# Editing a nanobody against a putative gamma-glutamylcyclotransferase

The nanobody covered a surface made of helices and loops on a putative gamma-glutamylcyclotransferase from Verrucomicrobiae. The patch included an acidic stretch, several aromatic side chains and the target's C-terminal end. All structures and outcomes here were computed, and no affinity was measured.

Target sequence: MNLFAYGTLLVPEIWELVTGCSVPELEAEIRGFEIRRVKGGDFPVIFESENPDAVVPGRVFRDLNQKTIARLDTYEDTFYERIDVRADLKAGGGEIECQTYAVPVSEAMRISAGETWTLEWFKNHAFEAYLSRLQGWRENE

Starting nanobody: QVQLVESGGGLVQAGGSLRLSCAASGFTFSNYNMAWYRQAPGKEREWVAAINIVKLYIKYADSVKGRFTISRDNAKNTVYLQMNSLKPEDTAVYYCYVRKGGNYWGQGTQVTVSA

Co-folded model of the target and the binder:
């Protein structure tokens, strides 16, 4: 299974802590989605956009096994749904079928802060505290 | 050893309110997700609300959204469930829960909502 990630999993320290593995990443984007910061949170959601040209940048992680998928599902919890998407690869690699973690539009409208989320904002504003909480988290040990 | 002790249950008329508490000990409380479950007579135990400590988000079962509020106080090692606009179908034993290598439950506290 291939995964398109757009949020906190793009930080290598977070990916490795969650999955226990390091895999090749491909720069990519998906179309027809929007990204927003969760109200009161430091992490994002994506949801289907009314604008088919809306773009969410991210990365594709290839050929994930069932153990890694289970760890990702545990980390993402019941907050998201894992859905099928098609990602456009940046390096002229065409399109790739993958999955991503998203929410329904109705849920996004209820929980979003109305502002976008960026990896740069997360790294500068929230990453250290987020990583500390993730390092303290014991459910999977 | 993990201990979870619920309190605050009781008998209340429909439309009323109760606040449940769960005092936790025997583990580093701030490192674990906490949840409330409930079990009505003759039914399976069902999830009610949870707090995720990494993402700092809170989630509720659809049946209690807008009426129940979960919170936690890490300084007191306590998780709370504020229950407002109670209905007879909320009648159940309410359990505090933590997963720490295994599943740990409190003894439960009875909530009875009269019509």
């Amino acid at each position: 299974m291939n995964l398109f990630a757009y949020g906190t999993l793009l930080v290598p320290e977070i990916w490795e802590l969650v999955t226990g593995c390091s895999v090749p990443e491909l720069e990519a984007e998906i179309r027809g989605f929007e990204i927003r910061r969760v109200k009161g949170g430091d992490f994002p959601v994506i949801f289907e956009s009314e604008n088919p040209d809306a773009v969410v940048p991210g990365r594709v992680f290839r050929d994930l096994n069932q153990k890694t998928i289970a760890r990702l599902d545990t980390y993402e919890d019941t907050f998201y749904e894992r859905i099928d998407v098609r990602a456009d690869l940046k390096a002229g690699g065409g399109e790739i079928e993958c999955q991503t973690y998203a929410v329904p539009v109705s849920e996004a409208m209820r929980i979003s802060a109305g502002e976008t989320w960026t990896l740069e904002w997360f790294k500068n504003h929230a990453f250290e505290a987020y990583l500390s909480r993730l390092q303290g988290w014991r459910e999977n040990e | 050893q993990v201990q979870l002790v619920e309190s605050g249950g009781g008998l209340v008329q429909a439309g009323g309110s109760l606040r449940l508490s769960c005092a936790a000990s025997g583990f580093t409380f701030s490192n674990y997700n906490m949840a409330w479950y409930r079990q009505a007579p003759g039914k399976e135990r069902e999830w009610v609300a949870a707090i995720n400590i990494v993402k700092l988000y809170i989630k509720y079962a659809d049946s209690v959204k807008g009426r129940f509020t979960i919170s936690r106080d890490n300084a007191k090692n306590t998780v709370y469930l504020q229950m407002n606009s109670l209905k007879p179908e909320d009648t159940a034993v309410y359990y505090c829960y933590v997963r720490k290598g295994g599943n740990y439950w409190g003894q439960g506290t009875q909530v009875t909502v009269s019509a």

Numbering runs sequentially along each chain, with no antibody scheme. At the start, the binder's CDR2 reached both the target's F43, E76, D77 and F79 and the helix bearing Y130, R133, L134 and W137. CDR1 and CDR3 lay by the target's tail. Each mutant was compared with the template, meaning the best design up to that point.

## Y32L

Y32L in CDR1 was predicted to improve binding. The tyrosine had rested against the target's R138, whereas the leucine met N140 and E141. The binder's T28 also gained a hydrogen bond to N140, and K100 gained one to that residue's backbone. The smaller side chain may have let the tail settle between CDR1 and CDR3. This mutant became the template.

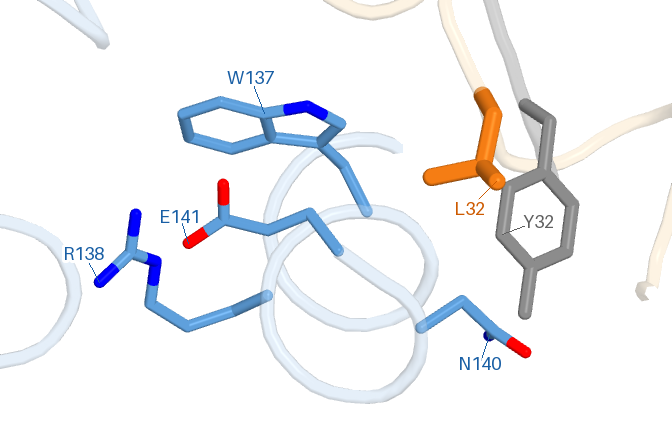
Y32L near the target's W137, R138, N140 and E141, with the old side chain gray, the new one orange and target residues blue. Only one of the repeated predictions is pictured each time, with dashes for its possible hydrogen bonds; the text counts only contacts that most of the models share.

## K55M + K100T

Predicted affinity fell sharply with this pair. The binder's K55 in CDR2 had lain against the target's F43 and Y130, forming a salt bridge with E76 and a hydrogen bond to the Y75 backbone. Methionine, with no charged amine, kept only F43. In CDR3, T100 preserved the bond to the target's N140 backbone, although CDR1 lost some tail contacts. The missing charge at 55 was the likelier cause.

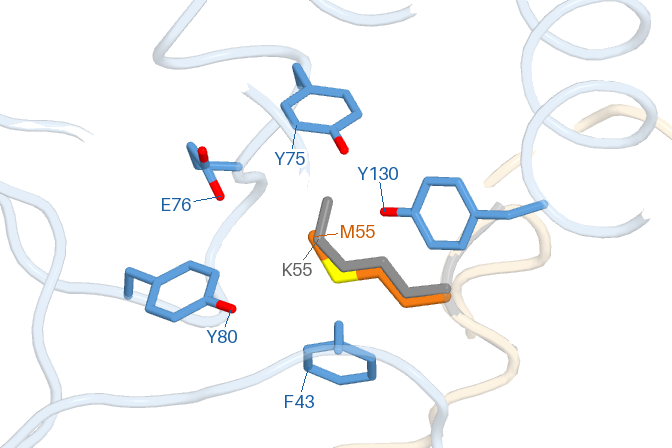
K55M beside the target's F43, Y75, E76 and Y130.

## K55W + Y57M

These CDR2 edits were predicted to destabilize the complex severely, and the mutant could not be placed reliably on the target. Tryptophan could not reproduce lysine's salt bridge to the target's E76, while methionine removed the ring that had met F43 and F79. Either loss could have mattered.

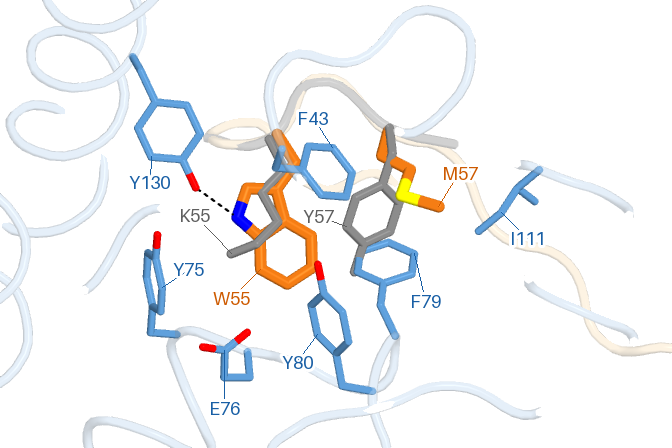
K55W + Y57M among the target's F43, E76, F79 and Y130.

## I53L

I53L was predicted to be very harmful, leaving no dependable model of the complex. This CDR2 isoleucine had touched the target's W137 and hydrogen-bonded through its backbone to R133. Leucine is the same size but branches farther from the backbone, so shape probably mattered more than hydrophobicity alone.

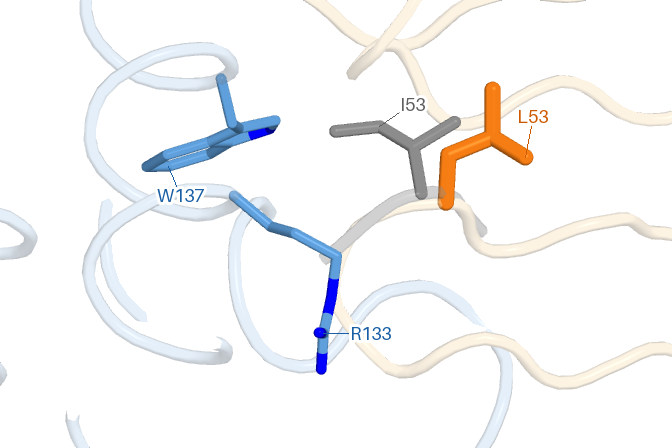
I53L next to the target's R133 and W137.

## K55L

On its own, K55L was predicted to impair binding greatly, and the binding mode became uncertain. Leucine offered a hydrocarbon surface for the target's F43 and Y130, but nothing for E76 or the Y75 backbone. This suggested that the site needed lysine's reach and charged tip.

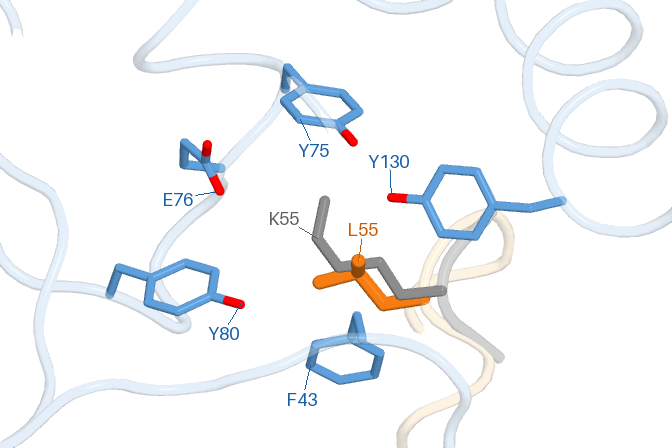
K55L with the target's F43, Y75, E76 and Y130.

## V54Y + L56E

Predicted affinity dropped steeply here, with no trustworthy arrangement of the two proteins. The binder's V54 had nestled among the target's Y130, L134 and W137, where tyrosine may have been too large. L56 had leaned on the target's R133. A glutamate might in principle pair with that arginine, but any benefit was not evident in this combination.

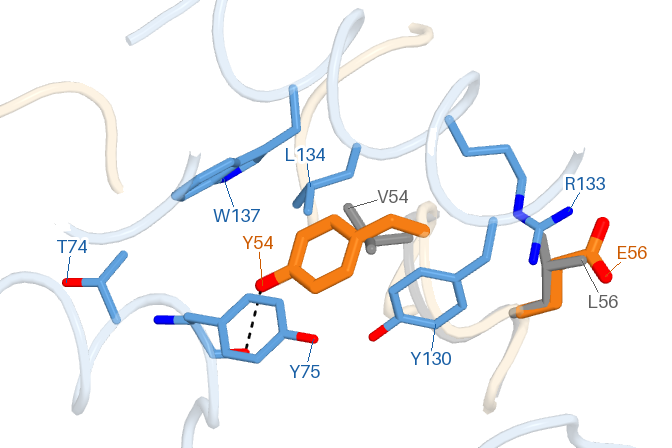
V54Y + L56E by the target's Y130, R133, L134 and W137.

## L56Y + K100Y

The two tyrosines were predicted to be strongly destabilizing, and no reliable complex emerged. One replaced the leucine against the target's R133, and the other replaced the lysine bonded to the N140 backbone. The rings may have been hard to accommodate, but their effects could not be separated.

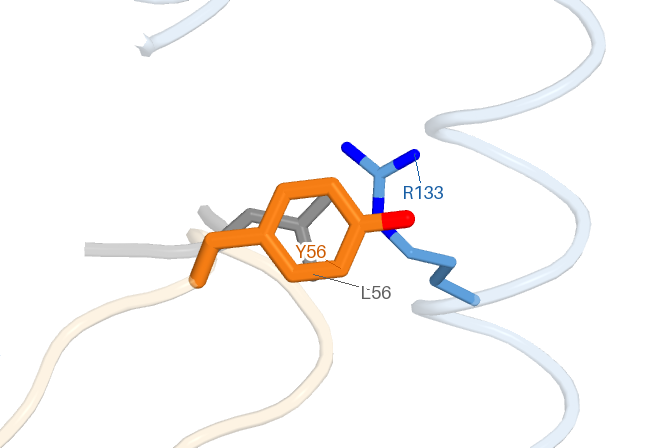
L56Y alongside the target's R133.

## V54W

V54W was predicted to weaken binding drastically, and the nanobody's position was left unresolved. Valine had fitted against the target's Y130, L134 and W137 while its backbone bonded to R133. Tryptophan is also hydrophobic but far bulkier, so this single edit pointed to a size limit, consistent with the earlier tyrosine.

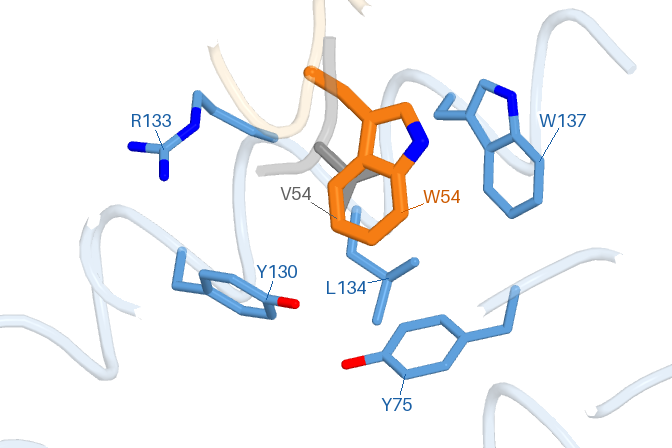
V54W amid the target's Y130, R133, L134 and W137.

## N52S

Predicted affinity fell a long way with N52S, which gave no convincing bound structure. The CDR2 asparagine had hydrogen-bonded to the target's D77. Serine can also donate a hydrogen bond, but it may have been too short to reach or to support the same loop shape.

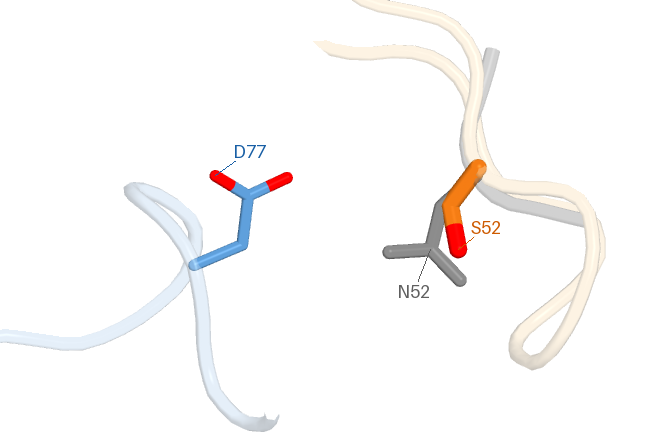
N52S near the target's D77.

## N31Y + N33Q

This CDR1 pair was predicted to be very harmful, and the interface could not be modelled with confidence. The binder's N31 had sat against the target's G136 and N140, while N33 only grazed D77 and W137. Both replacements were larger, making crowding plausible at either site.

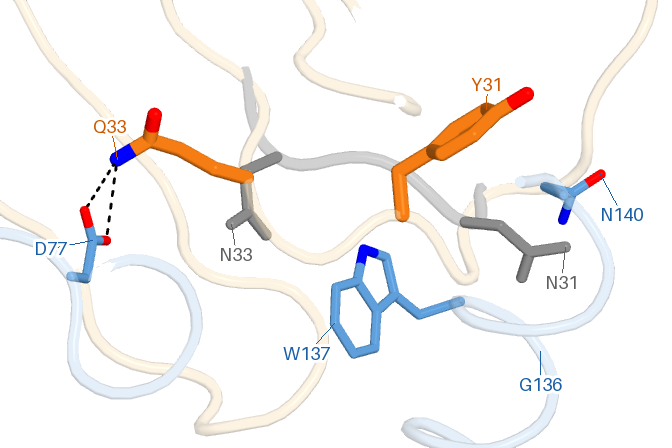
N31Y + N33Q with the target's D77, G136, W137 and N140.

## L56Y + Y57D

Together these edits were predicted to impair binding severely, with the docking left in doubt. The binder's position 56 again put a ring where leucine had met the target's R133. Aspartate at 57 gave up the aromatic contact with the target's F43 and F79 and brought negative charge toward an already acidic region, which may have caused repulsion.

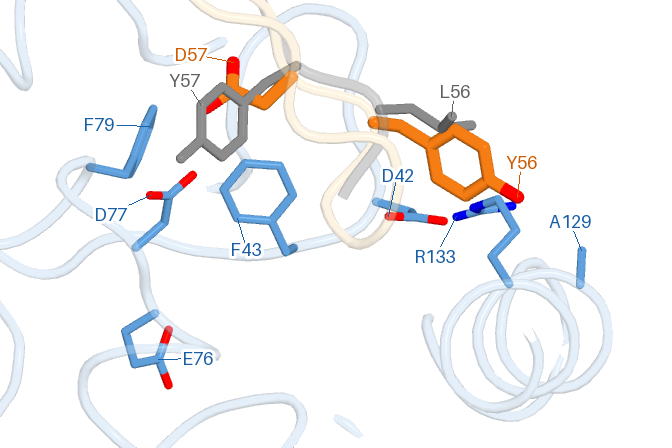
L56Y + Y57D laid onto the earlier design's pose, near the target's F43, E76, D77, F79 and R133.

## T28S + L56I

Though chemically conservative, this pair was predicted to destabilize the complex greatly, and no credible pose was found. Serine retained a hydroxyl where the binder's T28 had bonded to the target's N140. Isoleucine retained a hydrophobic side chain where L56 had met R133. The template's contacts did not readily explain so large a loss.

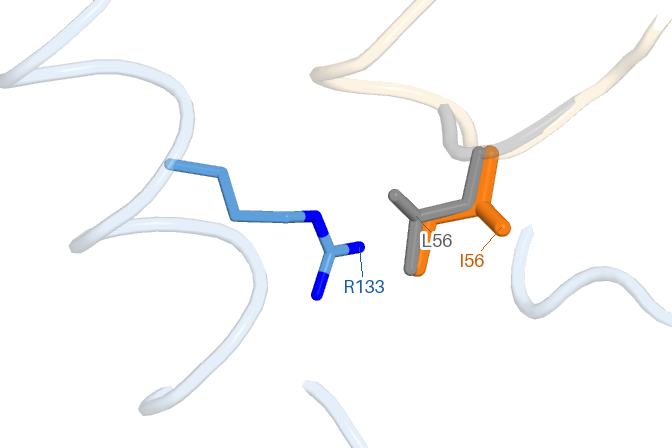
L56I beside the target's R133.

## N31L + Y57F

This combination was predicted to be harmless, leaving binding about the same. The binder's L31 still touched the target's G136 and N140, and F57 still met F43 and F79. Apparently neither the amide at 31 nor the hydroxyl at 57 was essential. With no gain, the Y32L template stayed in place.

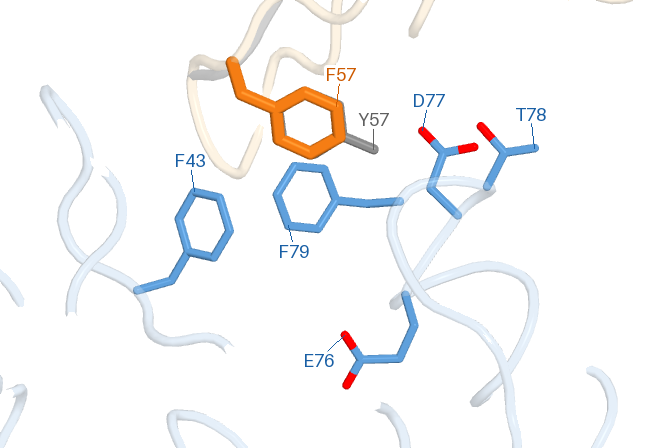
Y57F by the target's F43, T78 and F79.

## R99Q

R99Q in CDR3 was predicted to be very harmful. Arginine had only brushed the target's T74, and glutamine brushed T74 and D77. The clearer losses lay elsewhere: the binder's T28 lost its hydrogen bond to N140, N31 lost contact with N140, and L32 with E141. Arginine may have helped indirectly, through loop shape or attraction to this acidic surface.

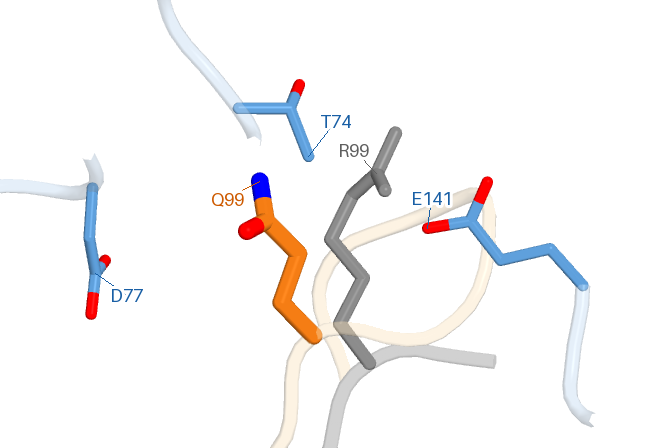
R99Q near the target's T74, D77 and E141.

## N31Y + Y57H

Predicted affinity plunged with these edits, and the bound arrangement was unclear. Tyrosine again added bulk where the binder's N31 had met the target's G136 and N140. Histidine offered F43 and F79 a smaller, more polar ring than tyrosine or phenylalanine. Neither edit was tested alone.

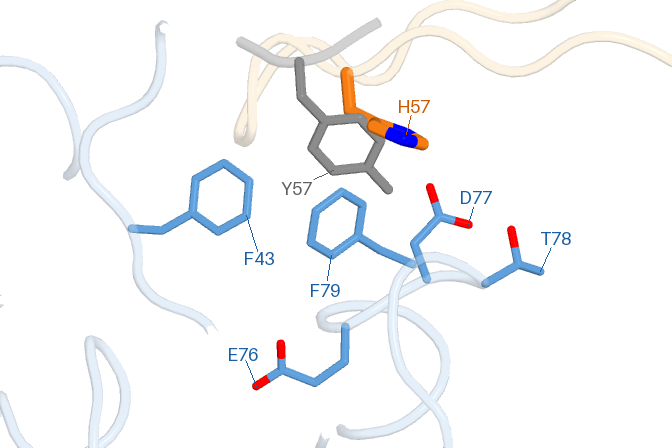
Y57H with the target's F43, T78 and F79.

## L32V + K55M

This mutant was predicted to bind far more weakly. The binder's M55 kept contact with the target's F43 and Y130 but lacked lysine's bonds to E76 and the Y75 backbone. The shorter V32 touched N140 without reaching E141, and T28 lost its bond to N140. Hydrophobic contact at 55 seemed insufficient, though the valine may have contributed too.

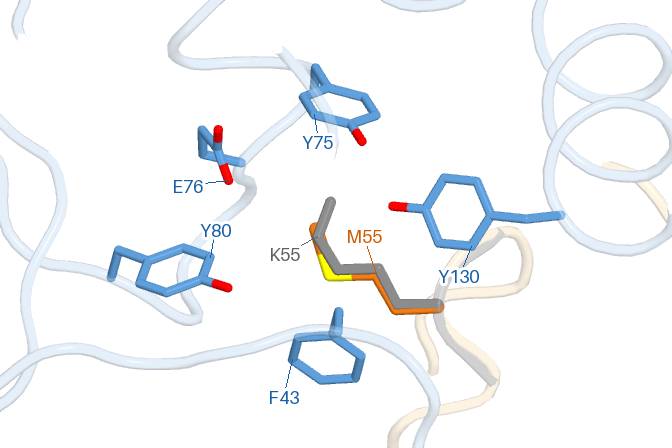
K55M among the target's F43, Y75, E76 and Y130.

## Y57F + G101A

These edits were predicted to destabilize the complex markedly. The binder's F57 kept the target's F43 and F79, and A101 in CDR3, like glycine, only skimmed E141. The binder's R99 and K100 gained contact with T74 and N140 respectively, but T28 lost its bond to N140 and L32 lost E141. Since Y57F had been tolerated alongside N31L, suspicion fell on alanine restricting the CDR3 backbone.

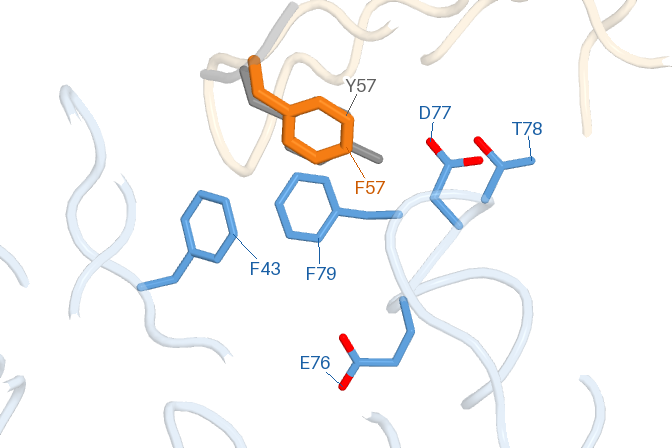
Y57F next to the target's F43, T78 and F79.

## N31K + I53V

N31K + I53V was predicted to improve binding. The binder's K31 touched the target's G136 and N140, as asparagine had. V53 stayed against W137, although the backbone hydrogen bond to R133 was gone. Valine kept the branching close to the backbone that leucine had lacked, and lysine added positive charge near an acidic tail. Still, these contacts did not explain the gain, and neither edit could be credited alone. Both were carried forward.

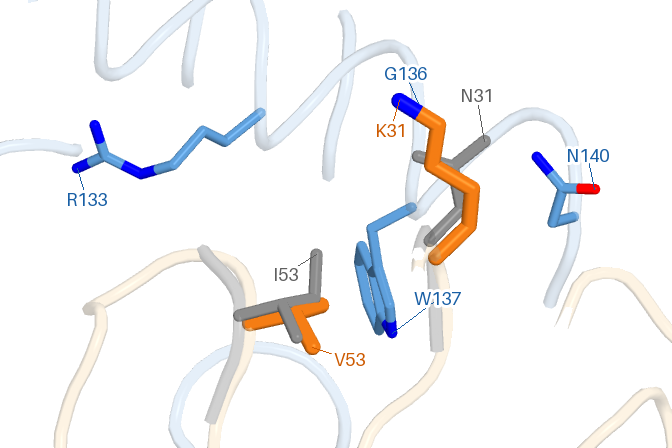
N31K + I53V beside the target's R133, G136, W137 and N140.

## Where the edits led

The best design overall was N31K + Y32L + I53V. It was predicted to bind far better than the starting nanobody, with moderate confidence in the modelled interface.

Final nanobody: QVQLVESGGGLVQAGGSLRLSCAASGFTFSKLNMAWYRQAPGKEREWVAAINVVKLYIKYADSVKGRFTISRDNAKNTVYLQMNSLKPEDTAVYYCYVRKGGNYWGQGTQVTVSA

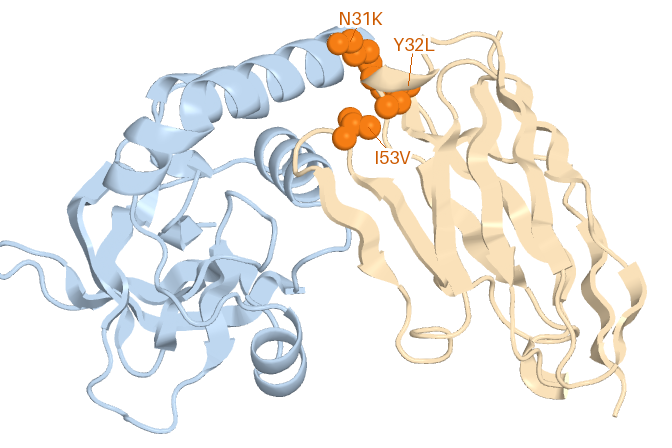
The whole final complex, with the target pale blue, the binder pale orange and side chains that differ from the start as orange spheres.

## What this target wanted from a binder

The predictions favored a closely fitted CDR2. The binder's N52 supplied a hydrogen bond to the target's D77, and K55 supplied a long, positively charged side chain for E76 and the Y75 backbone. Against the target's helix around W137, they favored compact, beta-branched residues: valine or isoleucine at 53 and valine at 54. Leucine at 56 suited the target's R133, though its replacements were only tested in pairs. Position 57 did best with tyrosine or phenylalanine against the target's F43 and F79.

At the target's tail, the predictions favored leucine over tyrosine at binder position 32, with T28 and K100 hydrogen-bonding to N140. Position 31 accepted asparagine, leucine or lysine, while both mutants carrying tyrosine there fared badly. They also favored keeping the binder's R99 and probably G101, despite their slight direct contact.

The clearest changes to avoid, by these predictions, were shortening the binder's N52, putting leucine at 53, adding a large ring at 54, and removing the charge at 55 or 99.